The target is a TPM domain-containing protein.

Target sequence: MQNSPRPHITKPSLKRWWRQILFIPCIHNRWLNQQAQTKLSHAVSQAEQGHRGEVVLVIENTLPLHLARTHNSRDRATQVFAKYGVWDTADNTGVLVYLNVCEHRLEIIADRGINQYILPDMWQSLCDKALAQIKDNKPIVGLTELLNDIGQLLRQYHEHNYPQNQQIDIAGNELSDAVVYLR

Starting minibinder sequence: MRIENLSEEIIEMIKEAFELVKDNKEGFLYLYERFKEAAKMYSDIATYLYKKDGSWPIDLYVGDLKLRGKNEN

This is the structural model for those sequences.
Amino acid sequence: MQNSPRPHITKPSLKRWWRQILFIPCIHNRWLNQQAQTKLSHAVSQAEQGHRGEVVLVIENTLPLHLARTHNSRDRATQVFAKYGVWDTADNTGVLVYLNVCEHRLEIIADRGINQYILPDMWQSLCDKALAQIKDNKPIVGLTELLNDIGQLLRQYHEHNYPQNQQIDIAGNELSDAVVYLR
Amino acid sequence: MRIENLSEEIIEMIKEAFELVKDNKEGFLYLYERFKEAAKMYSDIATYLYKKDGSWPIDLYVGDLKLRGKNEN
């Protein structure tokens, strides 16, 4: 893809900016109640079993207003990856799952230790599957299945790269559920 | 030509949001806080531009709305 010049701009960034302001979670995001949050915490905990990887789920209702005109959800996910320390693992095995609800965007960012073995097309396929279910009013199912699939991929990576005698995420995983809910 | 319709679309979006919250106290208060955040962002932008070149940035802040008035057909 070379470029996409737009000499006359419809200014979707201004309409997008107003969408962030006018997003009201208690109306537009009712599915993310306490029961849903409990299910997602459990799904993250299960996804972290059996491997060295760290899985962080971040659900953000809207883009920060100062970013909404100039940044896409991938740019925001990169900031979140850095801010919440997903890079801070011994073997570079952190995985961020970022959902922006207002934007209907789902991003997966994996650290270097994971990206060596899991192709970008695999991440995109998982995102597309989960996002389709979210758009079909099944956000908990979509996110839970996504987290389960990520866990399976990370377990396959672990078995390939760490012989059977290494005991890590099975016995010593003390990490709490890493689900972050942003405004 | 669509610039005028964009402004009308934004106005309709705002009307729809207030209709959704007219009987929802939690939603109304949330939307009120969001409008305060937007106003603060405007104030911050205006302050930055004034400090940068000493001009009040009204034309920049309302630029899309001004573009509607400038080239509407």

All structures and changes in binding described here are computed predictions, not experimental observations.

The first variant carries the substitution V21A in helix 1 of the binder, where Val21 rests against the target's Ile24. The modelled interaction gets stronger, and V21A is carried forward. Ala21 only grazes the target's Ile24 and Ile27, but binder Leu20 now meets target His28, and binder Asn24 meets target Ile27. The smaller side chain may, in this setting, let its neighbours settle against the target.

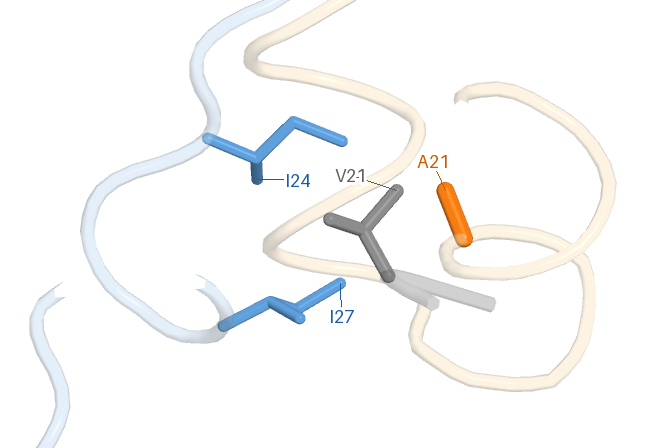
V21A beside target Ile24 and Ile27, with the old side chain in gray, the new one in orange and target residues in blue. Each close-up shows one of several predicted models, with close polar atoms joined by dashes; a bond that most other predictions lack is treated as absent in the text.

Next, L65T changes the binder's Leu65, a strand 3 residue with no lasting contact with the target. The substitution is predicted to be deleterious and is dropped. Thr65 makes no regular contact either, so the interface does not explain the loss.

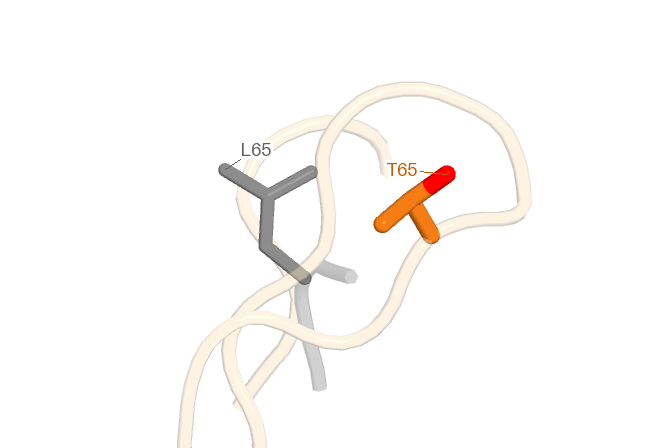
L65T, with the old binder overlaid on the new pose and no target residue near enough to draw.

A46R and P57Y together alter binder strands 1 and 2, where neither Ala46 nor Pro57 consistently touches the target. The modelled interaction gets much stronger, and both join V21A in the best design so far. The new side chains also stay out of the interface, yet the binder's N-terminal loop gains contacts: Ile3 lies against target Leu14 and Trp17, and Glu4 forms a salt bridge with target Arg69. An indirect effect on the binder's shape or placement seems likely, though neither substitution can be credited alone.

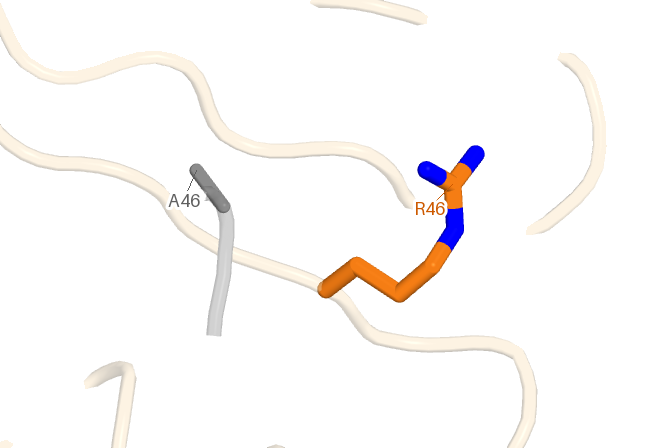
A46R, with the old binder superimposed on the new pose and no target residue within drawing range.

In helix 1, I10H is paired with L20V. Binder Ile10 sits against target Leu14, Lys15 and Trp18, while binder Leu20 touches target His28. The pair is predicted to be neutral and is not kept. His10 retains all three partners, and Val20 contacts target Ile27 instead. A histidine ring can perhaps cover much the same surface as isoleucine despite being more polar.

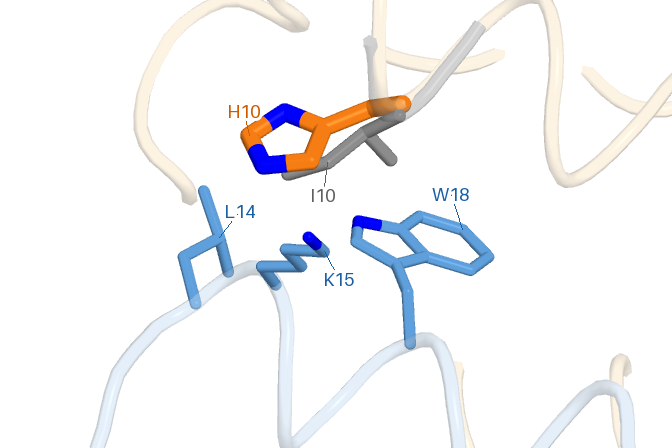
I10H with target Leu14, Lys15 and Trp18.

Another variant combines I14F and Y42V. The binder's Ile14, in helix 1, contacts target Trp18 and Leu22; its loop residue Tyr42 leans on target Trp17 and hydrogen-bonds to target Arg69. The modelled interaction hardly changes, so the best design so far stands. Phe14 and Val42 keep their nonpolar partners, but valine cannot make the hydrogen bond. Elsewhere, binder Leu20 gains target Ile27, while binder Ile3, Glu4 and Ala38 lose target Trp17, Arg69 and Ile21, respectively. Either the lost contacts matter little or other changes offset them.

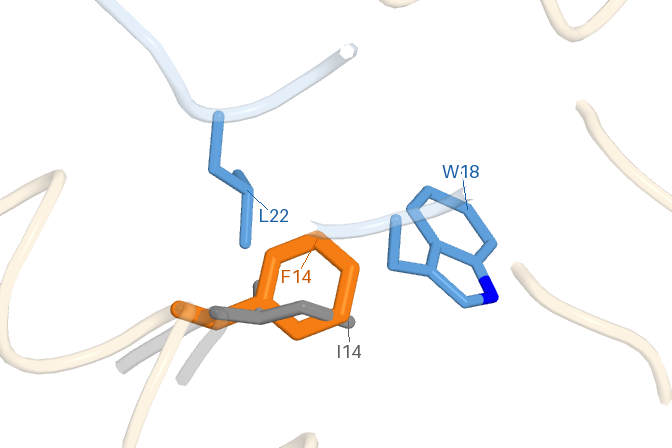
I14F with target Trp18 and Leu22.

A21V restores the original valine in helix 1 and comes with S55K in strand 2. Binder Ala21 only brushes target Ile24 and Ile27, and binder Ser55 has no regular partner. This combination is predicted to be neutral and is set aside. Val21 touches the same two residues just as lightly, and Lys55 stays clear of the interface. Alanine's earlier advantage may therefore depend on the rest of the design, or Lys55 may compensate for its loss.

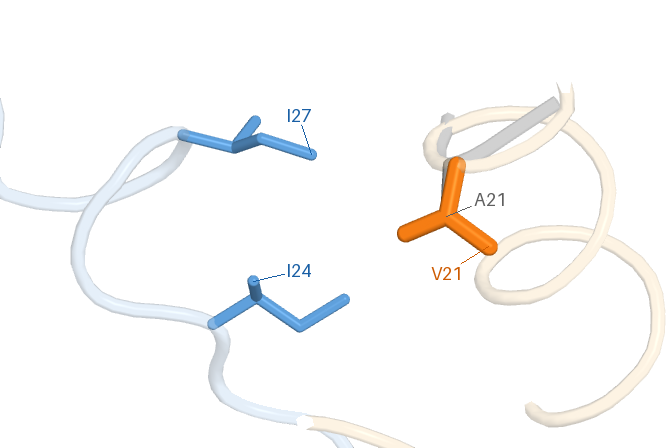
A21V with target Ile24 and Ile27.

E37K reverses a charge in binder helix 2, where Glu37 now just skims the target's Leu65. The modelled interaction stays about as strong, and Glu37 is retained. Lys37 makes the same glancing contact. Glu37 has a salt bridge to target Arg183 in the starting design but not in the best design so far, which may be why the reversal is tolerated.

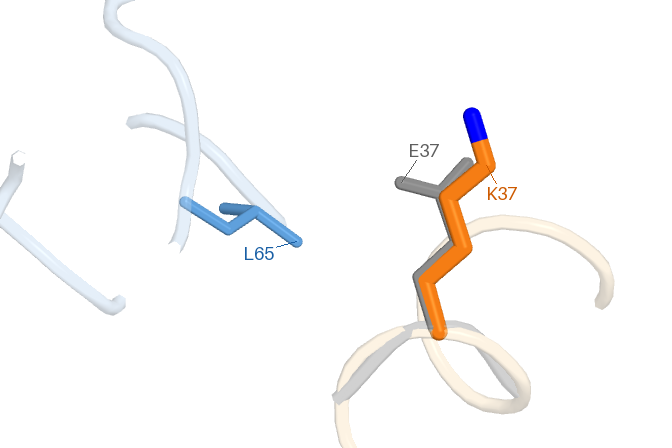
E37K with target Leu65.

The same glutamate is replaced in E37W, together with I45F in strand 1, where binder Ile45 lies against target Trp17 and Trp18. Here the modelled interaction gets weaker, and both substitutions are discarded. Trp37 sits more fully on target Leu65 and Phe45 keeps both tryptophans, but binder Ala38 loses target Ile21 and binder Met41 loses target Leu65. One or both bulky rings may disturb the seating of helix 2; the pair cannot tell us which.

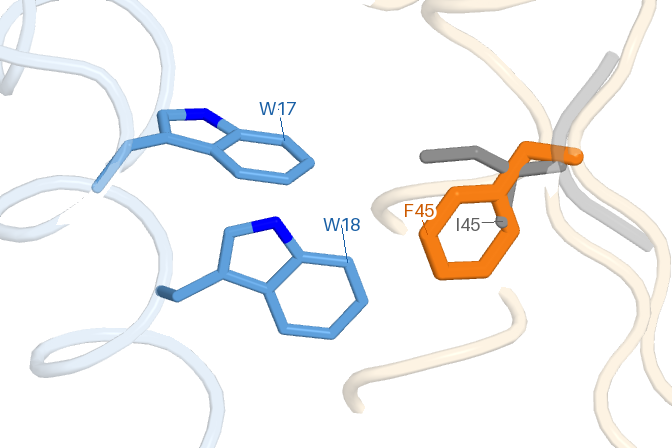
I45F with target Trp17 and Trp18.

I45V on its own shortens the binder side chain that meets those two tryptophans. It is predicted to be neutral, and Ile45 stays. Val45 no longer reaches the target reliably, and binder Ala38 again parts from target Ile21. These contacts appear dispensable, so losing the Ala38 contact is unlikely to explain the previous variant by itself.

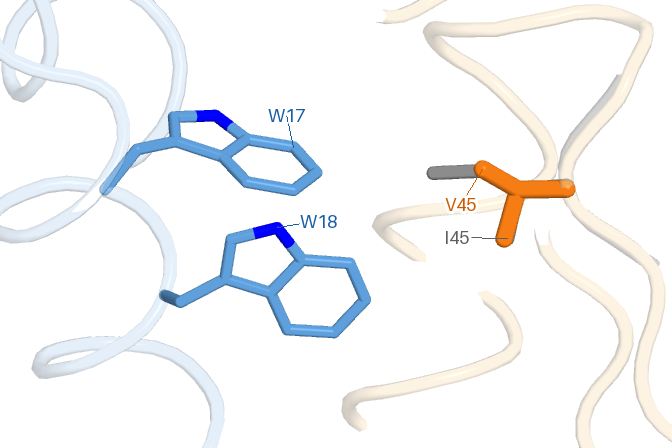
I45V with target Trp17 and Trp18.

At the binder's N-terminus, M1D replaces a methionine with no stable partner on the target. The modelled interaction is essentially unchanged, and the substitution is not adopted. Asp1 finds no partner either, as might be expected of a chain end outside the interface.

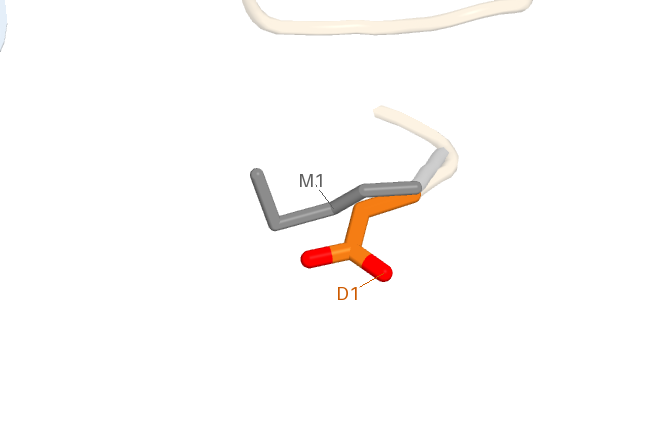
M1D, with no target residue close enough to show.

M41E and K52D introduce two acidic side chains. Binder Met41, in helix 2, rests on target Trp17 and Leu65, whereas Lys52 in binder strand 1 lacks a regular contact. The variant is predicted to be neutral and is not carried forward. Glu41 keeps both partners and adds hydrogen bonds to target Trp17 and the backbone of target His66. Asp52 remains unengaged, and binder Arg34 loses target Leu65. The new hydrogen bonds may only repay the cost of taking a charged group out of water.

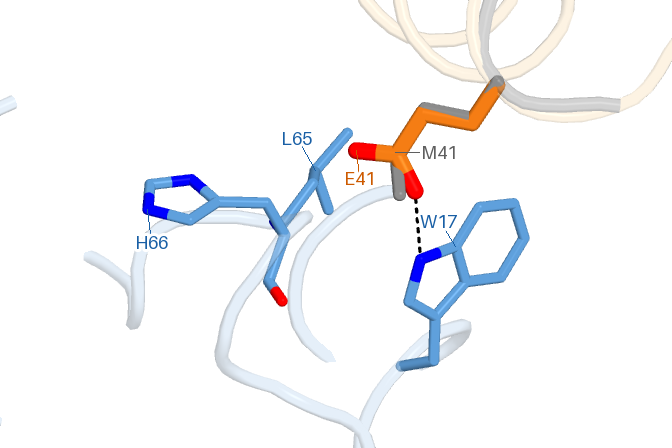
M41E with target Trp17, Leu65 and His66.

E4D is next combined with M13L. Binder Glu4 forms the salt bridge to target Arg69, and Met13 in binder helix 1 spans target Lys15, Trp18, Arg19 and Leu22. Little happens to the strength of the modelled interaction, and neither substitution is kept. Asp4 loses the salt bridge, and Leu13 holds on to Lys15 alone. Shorter reach plausibly accounts for the lost contacts, but the contacts do not explain why this costs so little.

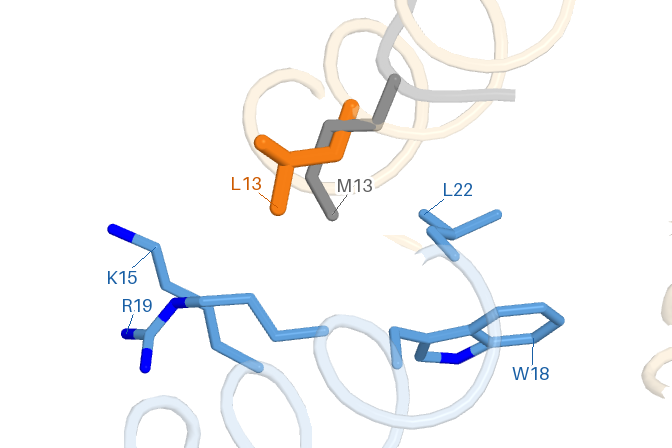
M13L with target Lys15, Trp18, Arg19 and Leu22.

L65T returns in binder strand 3, now alongside D23N in the loop between the helices. Neither old residue has a persistent target contact. Together they are predicted to be neutral, leaving the best design so far in place. Asn23 and Thr65 likewise stay off the target. The earlier penalty for L65T may depend on the surrounding sequence, which now differs by D23N, A46R and P57Y.

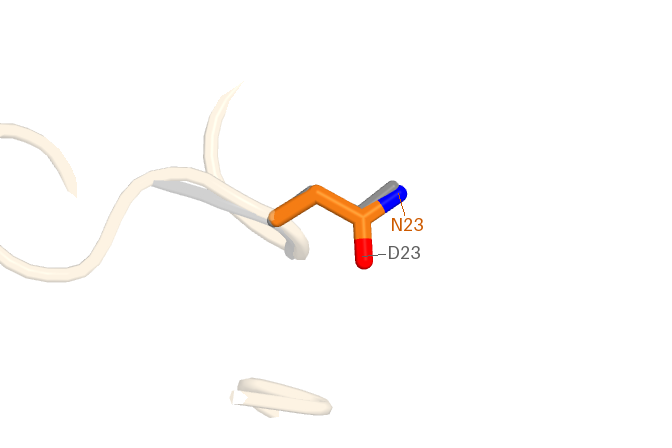
D23N, with no target residue near enough to appear.

K52E reverses the charge of binder Lys52, which lies outside the interface in strand 1. The modelled interaction holds level, and lysine is retained. Glu52 gains no contact, suggesting, as with aspartate, that the target is largely indifferent to this charge.

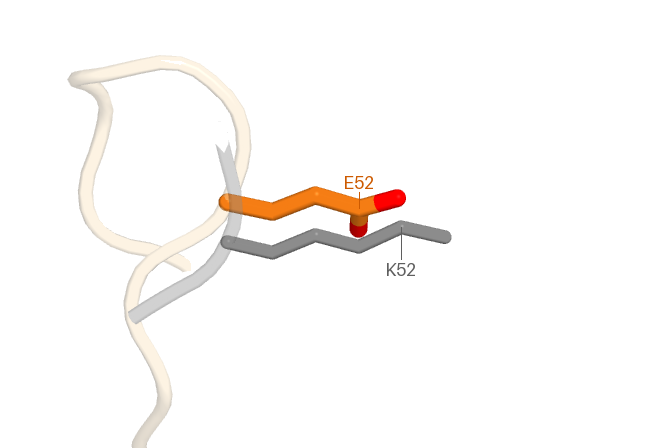
K52E, with no target residue in drawing range.

L20W puts a large aromatic ring in helix 1, where binder Leu20 touches target His28. The effect is predicted to be neutral, so leucine remains. Trp20 contacts target Ile27 instead, just as valine does. This spot seems to accept nonpolar side chains of very different sizes without rewarding bulk.

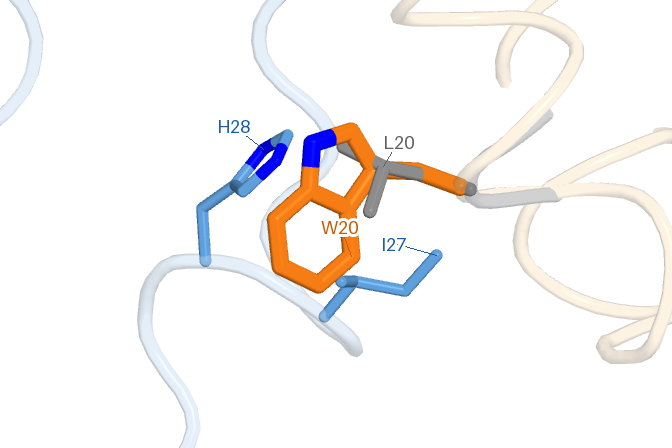
L20W with target Ile27 and His28.

Y30I removes an aromatic ring from helix 2, where binder Tyr30 covers target Ile24 and Pro25. The modelled interaction is about the same, and the variant is set aside. Ile30 keeps only Pro25. Binder Arg34 gains a hydrogen bond to the backbone of target Phe23 while leaving target Leu65, and binder Ala38 loses target Ile21. The added bond may balance the reduced packing.

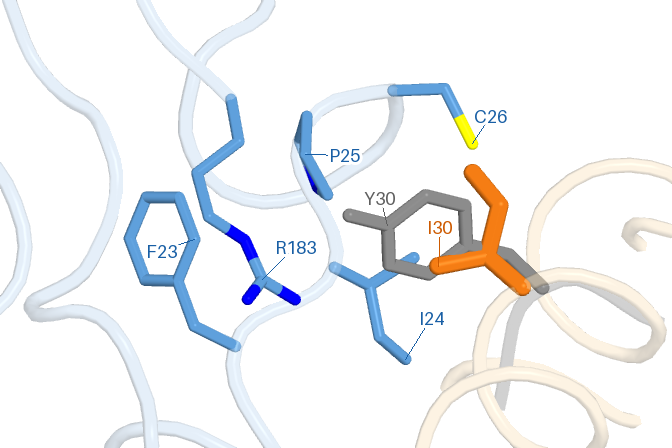
Y30I with target Phe23, Ile24, Pro25, Cys26 and Arg183.

F35Y adds a hydroxyl to binder Phe35, a helix 2 residue nestled against target Ile21 and Leu22. This is predicted to be neutral and is not taken up. Tyr35 has the same partners, so the ring probably does the work in both cases.

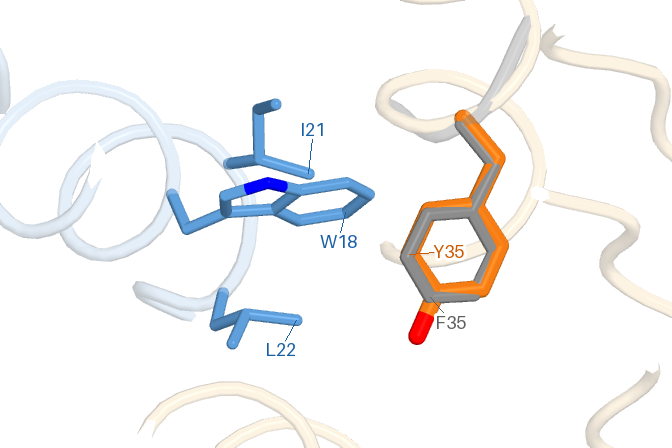
F35Y with target Trp18, Ile21 and Leu22.

E4D alone shortens the binder loop residue that pairs with target Arg69. The modelled interaction gets neither clearly stronger nor weaker, and Glu4 stays. Asp4 gives up the salt bridge and merely grazes target Leu14, while binder Ala38 loses target Ile21. The salt bridge is thus unlikely to be the main source of the large predicted gain from A46R and P57Y.

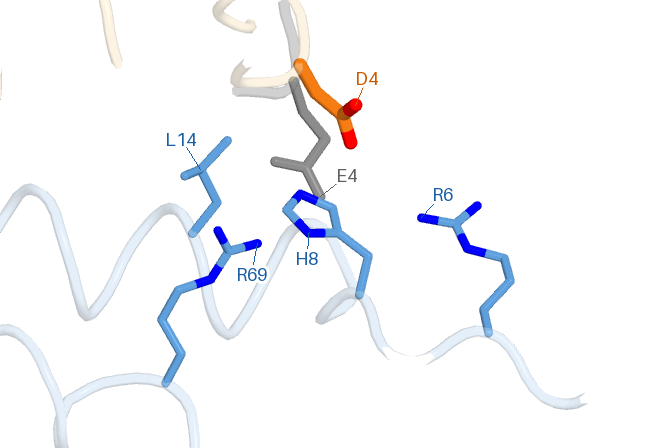
E4D with target Arg6, His8, Leu14 and Arg69.

The best design overall carries V21A, A46R and P57Y. Its modelled interaction is much stronger than that of the starting design, and its interface is predicted with confidence.

Final sequence: MRIENLSEEIIEMIKEAFELAKDNKEGFLYLYERFKEAAKMYSDIRTYLYKKDGSWYIDLYVGDLKLRGKNEN

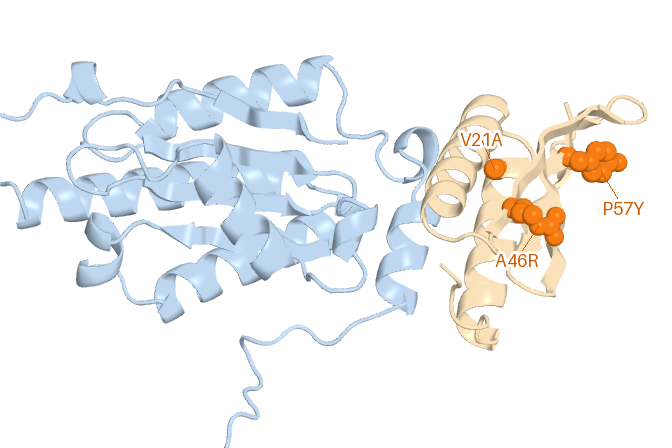
The final complex, with the target in pale blue, the binder in pale orange and the side chains of V21A, A46R and P57Y as orange spheres.

Against this target, the predictions favor a broad nonpolar face that covers target Leu14, Trp17, Trp18, Ile21, Leu22 and Ile24. The binder supplies it with aliphatic side chains at Ile10, Met13 and Ile14 in helix 1 and Leu31 and Met41 in helix 2, small ones at Ala17 and Ala38, and rings at Tyr30 and Phe35. Its Ile3, Leu6, Tyr42, Ile45, Leu60 and Val62 complete the surroundings of the two tryptophans. Polar contacts accompany this face: binder Glu9 pairs with target Lys15, binder Arg34 hydrogen-bonds to target Thr62 and the Gln20 backbone, and binder Glu4 and Tyr42 engage target Arg69, although the Arg69 contacts appear dispensable.

Many of these positions tolerate other side chains, but extra bulk or hydrogen bonds bring no predicted gain in the variants tried. The predictions instead favor Arg46 and Tyr57 together, away from the binder's contact face, and a small alanine at position 21 in at least one setting. They argue against placing large aromatics at binder positions 37 and 45 at once, and suggest caution with threonine at binder position 65.